A surface rich in leucine, methionine and proline offers plenty to bury but few side chains for hydrogen bonding, and arginines around it complicate the fit. Such is the site considered here, on a TIGR01777 family protein from Gammaproteobacteria. All structures and changes in binding are predictions, not measurements.

The target sequence is: MKSILITGGTGFIGQQLCPDLLSKGYELTVLSRQSNADVRSICGRVTPIHSTDEVPGLDTIDAVINLAGEGIAASRWTKSRKEKLMDSRVALTRSLVDALKLRTQKPEVFISGSAVGYYGSQDSATITENAAPNQQDFTHRLCSEWEKAALPAEEFGARVCFSRTGIVVGKNGGFLSRMTPPFRMGLGGRLGDGSQYMPWVHRDDVVRALCWMLETPTASGPYNVVSPRAVTNDDFTRALGRTLGRPTLIPVPAFVLKLGLGEMATLLLEGQNAKPARLQAEGFDFRYSDLDNALKASL

The starting design, a 78-residue minibinder, is: MKKKEKKEYKKVLKKLLKYLKKLLKERDGDEDDDFITVELRYNAYVVKKLLKKLDDGDYDDDDENLEKLYNAVKKFLD

In silico complex, binder last:
Amino acid sequence: MKSILITGGTGFIGQQLCPDLLSKGYELTVLSRQSNADVRSICGRVTPIHSTDEVPGLDTIDAVINLAGEGIAASRWTKSRKEKLMDSRVALTRSLVDALKLRTQKPEVFISGSAVGYYGSQDSATITENAAPNQQDFTHRLCSEWEKAALPAEEFGARVCFSRTGIVVGKNGGFLSRMTPPFRMGLGGRLGDGSQYMPWVHRDDVVRALCWMLETPTASGPYNVVSPRAVTNDDFTRALGRTLGRPTLIPVPAFVLKLGLGEMATLLLEGQNAKPARLQAEGFDFRYSDLDNALKASL
Amino acid sequence: MKKKEKKEYKKVLKKLLKYLKKLLKERDGDEDDDFITVELRYNAYVVKKLLKKLDDGDYDDDDENLEKLYNAVKKFLD
């Protein structure tokens, strides 16, 4: 296994995934809408492509890591925005799988993105990969359709894995880049009543879990890619304040978020107490299971 | 709260409010509001509310929290 096709390689996870895979000696092709120069600047010494139409003509593709999608929290969930969120994941994944079907040589493994949003809004009860979705909200529908779009890769013999990824923390981007400004200004605080669970995960461990799925022939199906030690928002808020050396005295009321963000407020006010049961049982070792250590590494 | 501390707290909070208004102006664009914009508006509202309490001379029962906020704001602005 040497040649990997990646979608989403320029994103927050991909920015670390691509260099790490290169350092292991893999050859990467990155599907991106960005220019060749930008892709190489972000991802390293990779071969950029710009359409799934190019996929049938590529040399060997031993594996696919499919992470592409519009940022779920970049703007309010208008009808148009939801269509972009859906198309950028589901339509792209279908197009990619269809293009792979046209090839004489098929990948051995197809690792596809998903999220803890698959489970919908949950209470405090611990959930694992066997949990049924609690609500069929937009995030459940998005994740479910995204997973369904990848599953036909099994028809050409690929091992299919889903990364049901939590709230990714890491340096210079992602969730923390949106959360830290109020804290740095001294105006940080919990969101709503702070009781909702935040199934966080450090970006290093997301990348390591994706590599583990790639390199573990027995790995298949859904994996919760979350820290073993989920926390409440109140706990996360306090840990963030401690790490930044700033007070956390100014709660953000739920109604402010609901009024300003509409339906998207559910990303902040609801959550899942998700555990990485399959990763732990199947021998994956987390680098970051302690939130304070993960935040120190990320800030 | 002493008269001198009140004056200094107001000065720092007014500076922060001006900064928040500047950030909100820079984000006034074609896109729908995102989390950052919603947070900035709420932060500006909170600062306005604190300034009004200082003007009225009626502070929260916890002056220690106001001092923590002032110190953090001052550190951020410096």
């Amino acid at each position: 296994m040497k040649s990997i096709l990646i979608t989403g390689g320029t994103g927050f996870i991909g920015q670390q995934l691509c260099p790490d895979l290169l350092s292991k000696g893999y050859e990467l092709t990155v599907l991106s809408r960005q220019s060749n120069a930008d892709v190489r600047s972000i991802c390293g010494r990779v071969t950029p492509i710009h359409s799934t139409d190019e996929v049938p003509g590529l040399d060997t593709i031993d594996a696919v890591i499919n992470l592409a999608g519009e940022g779920i929290a970049a703007s309010r969930w208008t009808k148009s925005r939801k269509e972009k969120l859906m198309d950028s994941r589901v339509a792209l994944t279908r197009s990619l799988v269809d293009a792979l079907k046209l090839r004489t040589q098929k990948p051995e493994v197809f690792i596809s993105g998903s999220a803890v949003g698959y489970y919908g809004s949950q209470d405090s009860a611990t959930i694992t990969e066997n949990a049924a979705p609690n609500q069929q909200d937009f995030t459940h529908r998005l994740c479910s359709e995204w997973e369904k779009a990848a599953l036909p890769a099994e028809e050409f013999g690929a091992r299919v894995c889903f990364s049901r990824t939590g709230i990714v923390v890491g340096k210079n981007g992602g969730f923390l880049s949106r959360m830290t400004p109020p804290f740095r200004m001294g105006l940080g605080g919990r969101l709503g009543d702070g009781s909702q669970y935040m199934p966080w995960v450090h970006r290093d461990d997301v990348v390591r879990a994706l590599c583990w799925m790639l390199e573990t022939p027995t790995a298949s199906g859904p994996y919760n890619v979350v820290s073993p030690r989920a926390v409440t928002n109140d706990d996360f808020t306090r840990a963030l304040g401690r790490t930044l050396g700033r007070p956390t005295l100014i709660p953000v009321p739920a109604f402010v978020l609901k009024l300003g963000l509409g339906e998207m407020a559910t990303l902040l006010l609801e959550g899942q107490n998700a555990k990485p049961a399959r990763l732990q049982a199947e021998g994956f070792d987390f680098r970051y299971s302690d939130l304070d250590n993960a935040l120190k590494a990320s800030l | 709260m002493k008269k001198k501390e009140k004056k200094e707290y107001k000065k720092v909070l007014k500076k922060l409010l001006k900064y928040l208004k500047k950030l909100l102006k820079e984000r006034d664009g074609d896109e729908d509001d995102d989390f950052i914009t919603v947070e900035l508006r709420y932060n500006a509202y909170v600062v306005k509310k604190l300034l009004k309490k200082l003007d009225d001379g009626d502070y929260d029962d916890d002056d220690e929290n106001l001092e923590k906020l002032y110190n953090a704001v001052k550190k951020f602005l410096d």

The binder's helix 1 rests on target M185, helix 2 crosses the nonpolar surface between target M179 and L261, and helix 3 follows target R246 to I250. Each variant is made from the incumbent, the best design so far.

With D32→H/D34→T/I36→D, predicted affinity is essentially unchanged. Binder D36 forms a salt bridge with target R178, where isoleucine merely packed, while loop position 32 leaves target R76. Gain and loss may cancel, and the starting design stays.

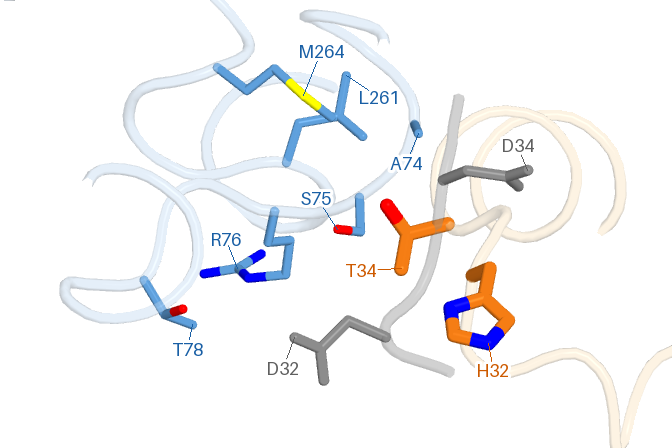
D34→T and D32→H near target A74, S75 and R76, with old side chains gray, new ones orange and target residues blue. Only one of the repeated predictions is pictured each time, with dashes for its possible hydrogen bonds; the text counts only contacts that most of the models share.

L16→I/K68→V/L69→I is predicted to improve binding. Binder V68 reaches target P247 as well as L249, and I69 stays on I250, although I16 gives up L187. A compact nonpolar side chain plausibly suits this stretch better than lysine, but no swap is tested alone. This variant becomes the incumbent.

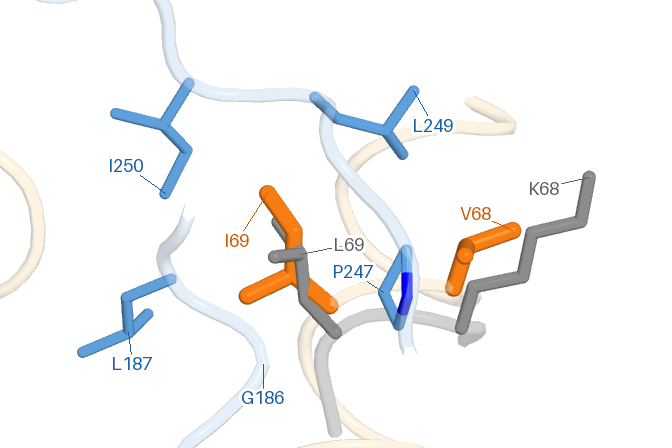
L69→I and K68→V beside target P247, L249 and I250.

Predicted affinity falls sharply with D32→L/D34→Y/A72→F. Binder Y34 trades the aspartate's salt bridge with target R178 for packing and hydrogen bonds around R76 and G260, and F72 spreads onto M185. Meanwhile, binder N43 loses its hydrogen bond to the backbone of target L187, suggesting that the added bulk unsettles the fit.

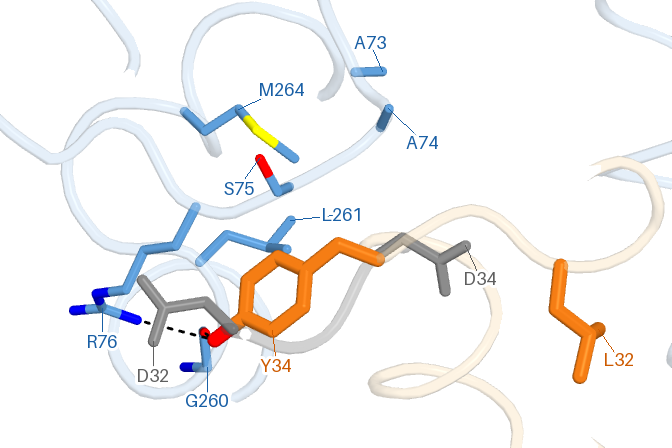
D34→Y and D32→L near target S75, R76, L261 and M264.

L23→K/D32→E/Y42→R is expected to be a much weaker binder. No reliable pose emerges, so the new contacts are unknown. Binder L23 lay on target M185, and Y42 on V252, P253 and V256, all nonpolar partners that probably accept charge poorly.

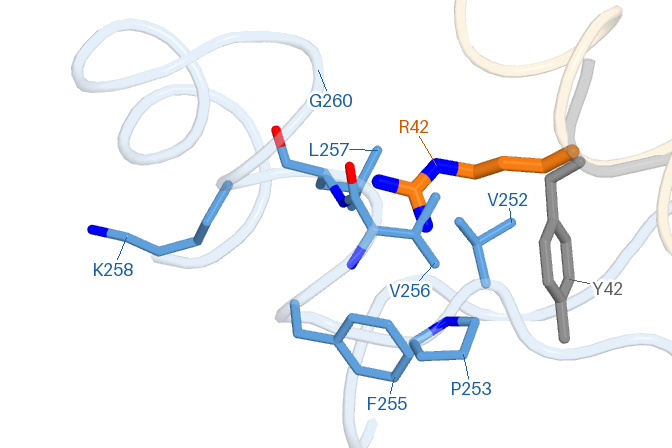
Y42→R, overlaid on the earlier pose, near target V252, P253 and V256.

V46→L/V68→I/A72→N/F76→R gives a far poorer predicted binder. Binder R76 hydrogen-bonds to the backbone of target M185 but lacks the phenylalanine's packing on R184 and M185, and L46 only grazes I250. Binder N43 and V47 also lose contacts with target L187. One polar bond seems poor compensation.

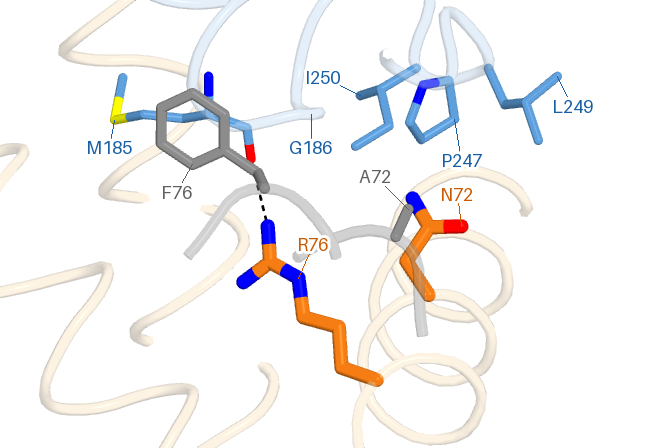
F76→R and A72→N near target M185 and P247, with the old binder overlaid on the new pose.

D32→Y/F35→Y/Y42→R/N65→Q is predicted to impair binding severely. Binder F35 nestled among target M179, L191, L257, L261 and L268, whereas tyrosine loses L191, L257 and L261. Binder R42 retains only target V252. Both swaps add polarity against hydrocarbon, a likely cost.

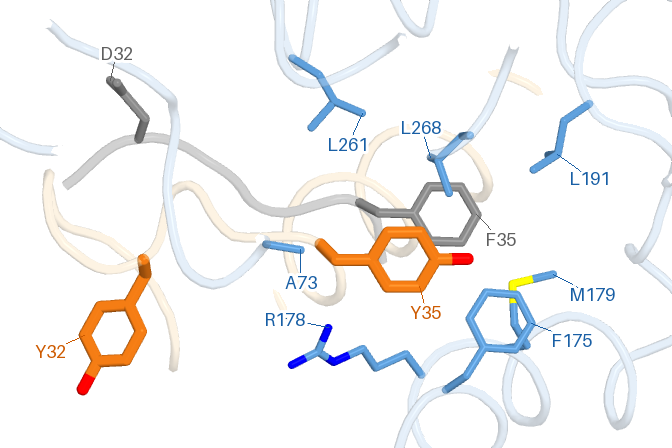
F35→Y and D32→Y, with target M179, L191, L261 and L268.

For I16→V/D34→T/V38→M/N43→W, predicted affinity falls steeply. The shorter binder V16 hardly reaches target M185, and M38 loses V256. Binder W43 keeps the bond to target L187 and adds I250, but V46 and V47 lose those same partners, perhaps displaced by the large ring.

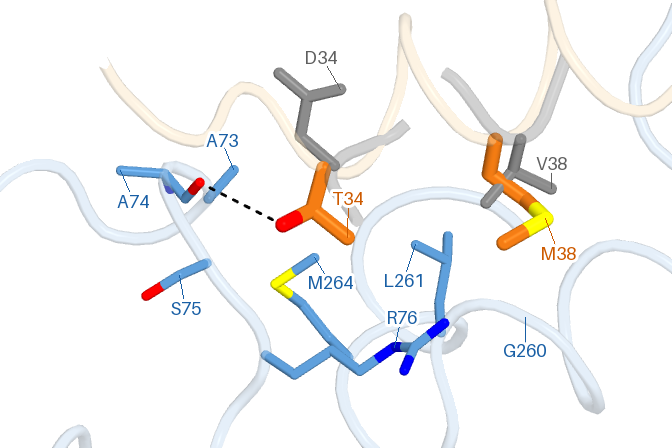
V38→M and D34→T near target A74, G260, L261 and M264.

A much weaker binder is expected from L20→S/I36→L/V68→F. Binder S20 scarcely meets target M185, which leucine covered. L36 keeps target P181 and P182 and adds R178, while F68 finds no partner beyond valine's. Exposing the methionine may matter, as may the renewed loss of binder N43's hydrogen bond.

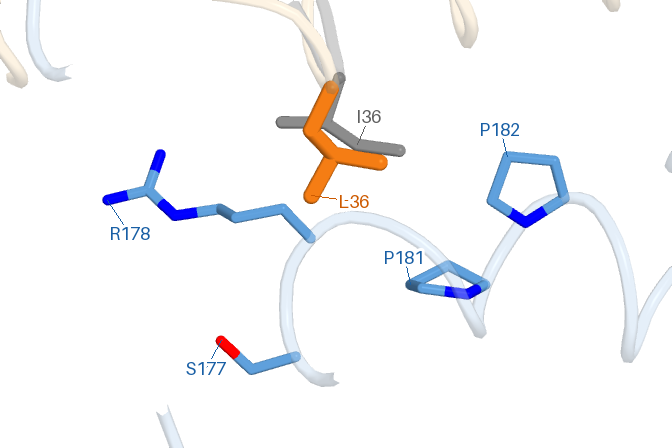
I36→L beside target R178, P181 and P182.

V38→Q/V46→I/V68→L/I69→M is a far poorer predicted binder and cannot be placed with confidence. Binder V38 sat against target V256, G260 and L261, where a longer, polar glutamine probably fits badly. The other swaps reshape the face that met target P247 to I250 and may contribute.

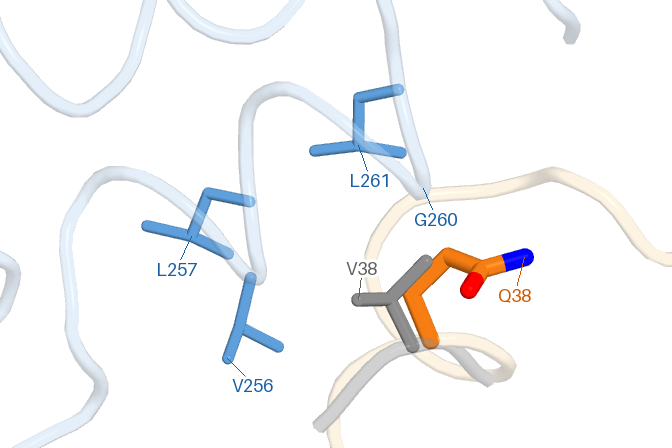
V38→Q near target V256, G260 and L261.

D33→E/F35→Y/L40→N is predicted to impair binding greatly. Binder positions 33 and 40 remain marginal contacts, but Y35 again loses target L261. The pose shifts, pulling binder I16 off target M185 and I36 off P181 and P182. The added hydroxyl may be hard to accommodate among leucines.

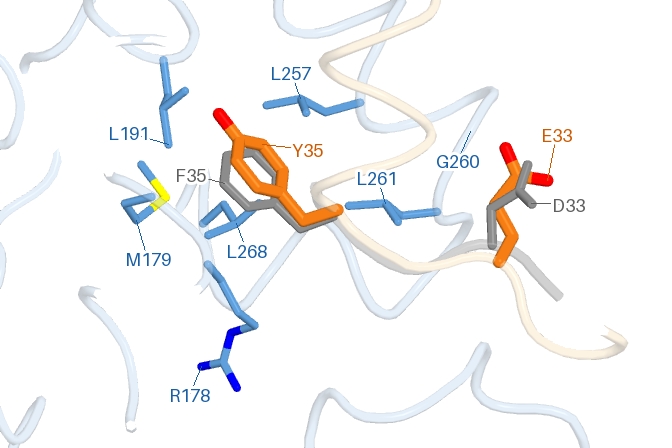
F35→Y and D33→E, with target M179, L191, L257 and L261.

Under L40→F/N65→D/F76→G, predicted affinity falls a long way. Binder F40 gains packing on target P181 and M185, but D65 leaves L249, and G76 has no side chain to cover R184 and M185. Glycine may also loosen the end of helix 3.

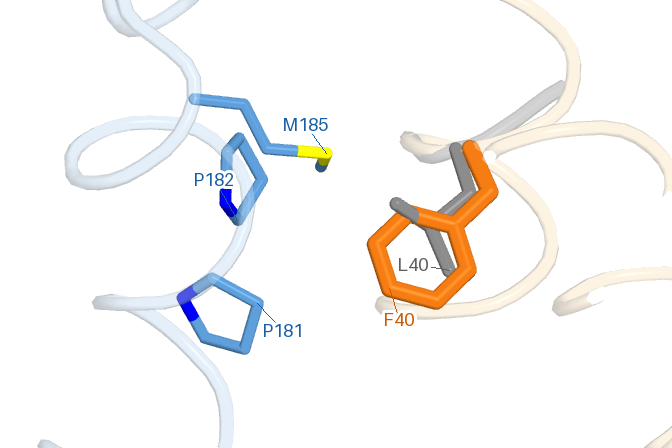
L40→F beside target P181, P182 and M185.

I36→D/V38→D/V73→L/F76→Y is expected to bind far more weakly, and no dependable pose is found. Aspartate at binder position 36 was tolerated in an earlier combination. That casts more suspicion on D38, whose charge would face the nonpolar patch at target V256 and L261, though the other swaps are not cleared.

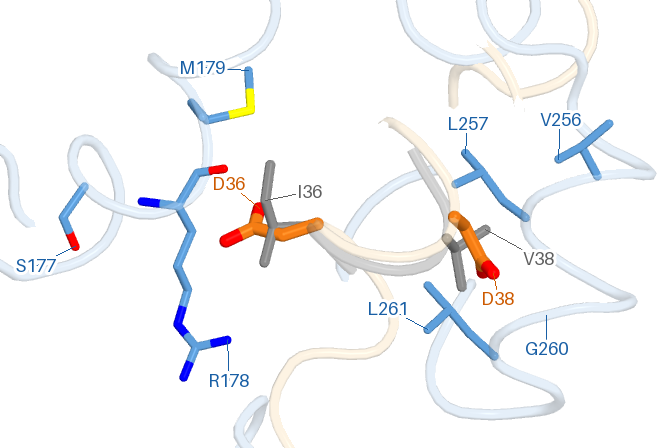
V38→D and I36→D, overlaid on the earlier pose, near target R178, V256 and L261.

F35→Y/I36→V/I69→W/V73→M is also a much poorer predicted binder. Binder Y35 once more misses target L261, and V36 exchanges P181 and P182 for R178. Binder W69 hydrogen-bonds to the backbone of target G186 but abandons I250, while M73 gains M185. The new contacts apparently cannot replace the old packing.

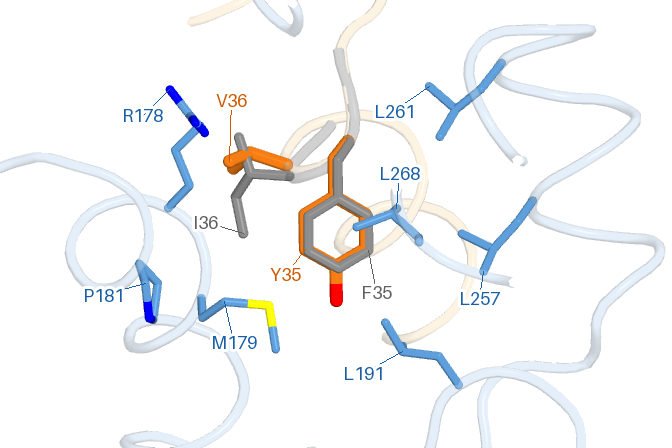
F35→Y and I36→V among target R178, M179, P181 and L261.

With I36→L/E39→Q/Y42→H/A72→G, predicted affinity rises. Binder Q39 gains a hydrogen bond to the backbone of target R178. H42 adds one to the backbone of P251 while preserving the tyrosine's packing on V252, P253 and V256. Binder L36 stays on target P181 and P182, and G72 may let helix 3 settle closer, since I69 now reaches target L249 and V73 reaches L187. Polar bonds added with little loss of packing may explain the gain, though no single swap can be credited. This variant replaces the incumbent.

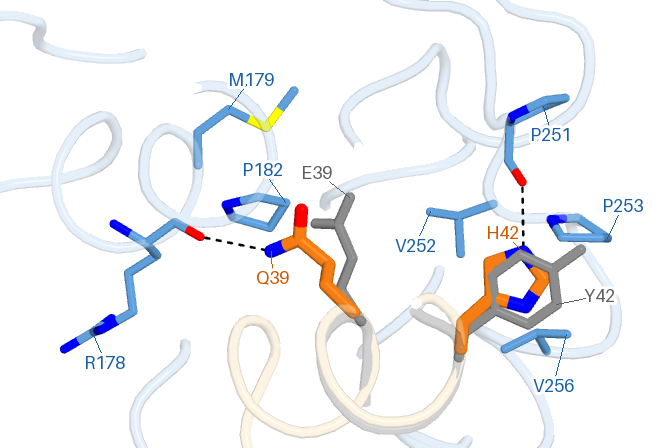
Y42→H and E39→Q beside target R178, P182, P251 and V252.

The best design overall therefore carries L16→I/I36→L/E39→Q/Y42→H/K68→V/L69→I/A72→G. It is a better predicted binder than the start, with a confidently modelled interface: MKKKEKKEYKKVLKKILKYLKKLLKERDGDEDDDFLTVQLRHNAYVVKKLLKKLDDGDYDDDDENLEVIYNGVKKFLD

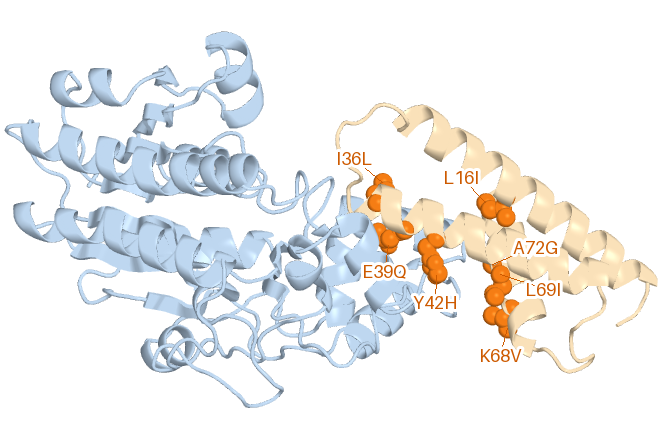
The final complex, with the target pale blue, the binder pale orange and side chains that differ from the start as orange spheres.

For this target, the predictions favor close nonpolar packing, although every inference rests on combined swaps. On the binder, they favor phenylalanine at 35 among the target's leucines, valine at 38 against G260, and leucine or isoleucine at 36 over the prolines. Binder I16, Y19, L20 and F76 cover target M185, while V46, V68 and I69 supply compact branched side chains along target P247 to I250.

The favored polar groups are neutral and address the target's backbone: binder Q39, H42 and N43 bond to R178, P251 and L187, respectively. Position 72 fares best kept small. The predictions argue against tyrosine at 35, arginine at 42, long or charged side chains at 38, replacing F76, and bulk that gains new contacts at the expense of established ones.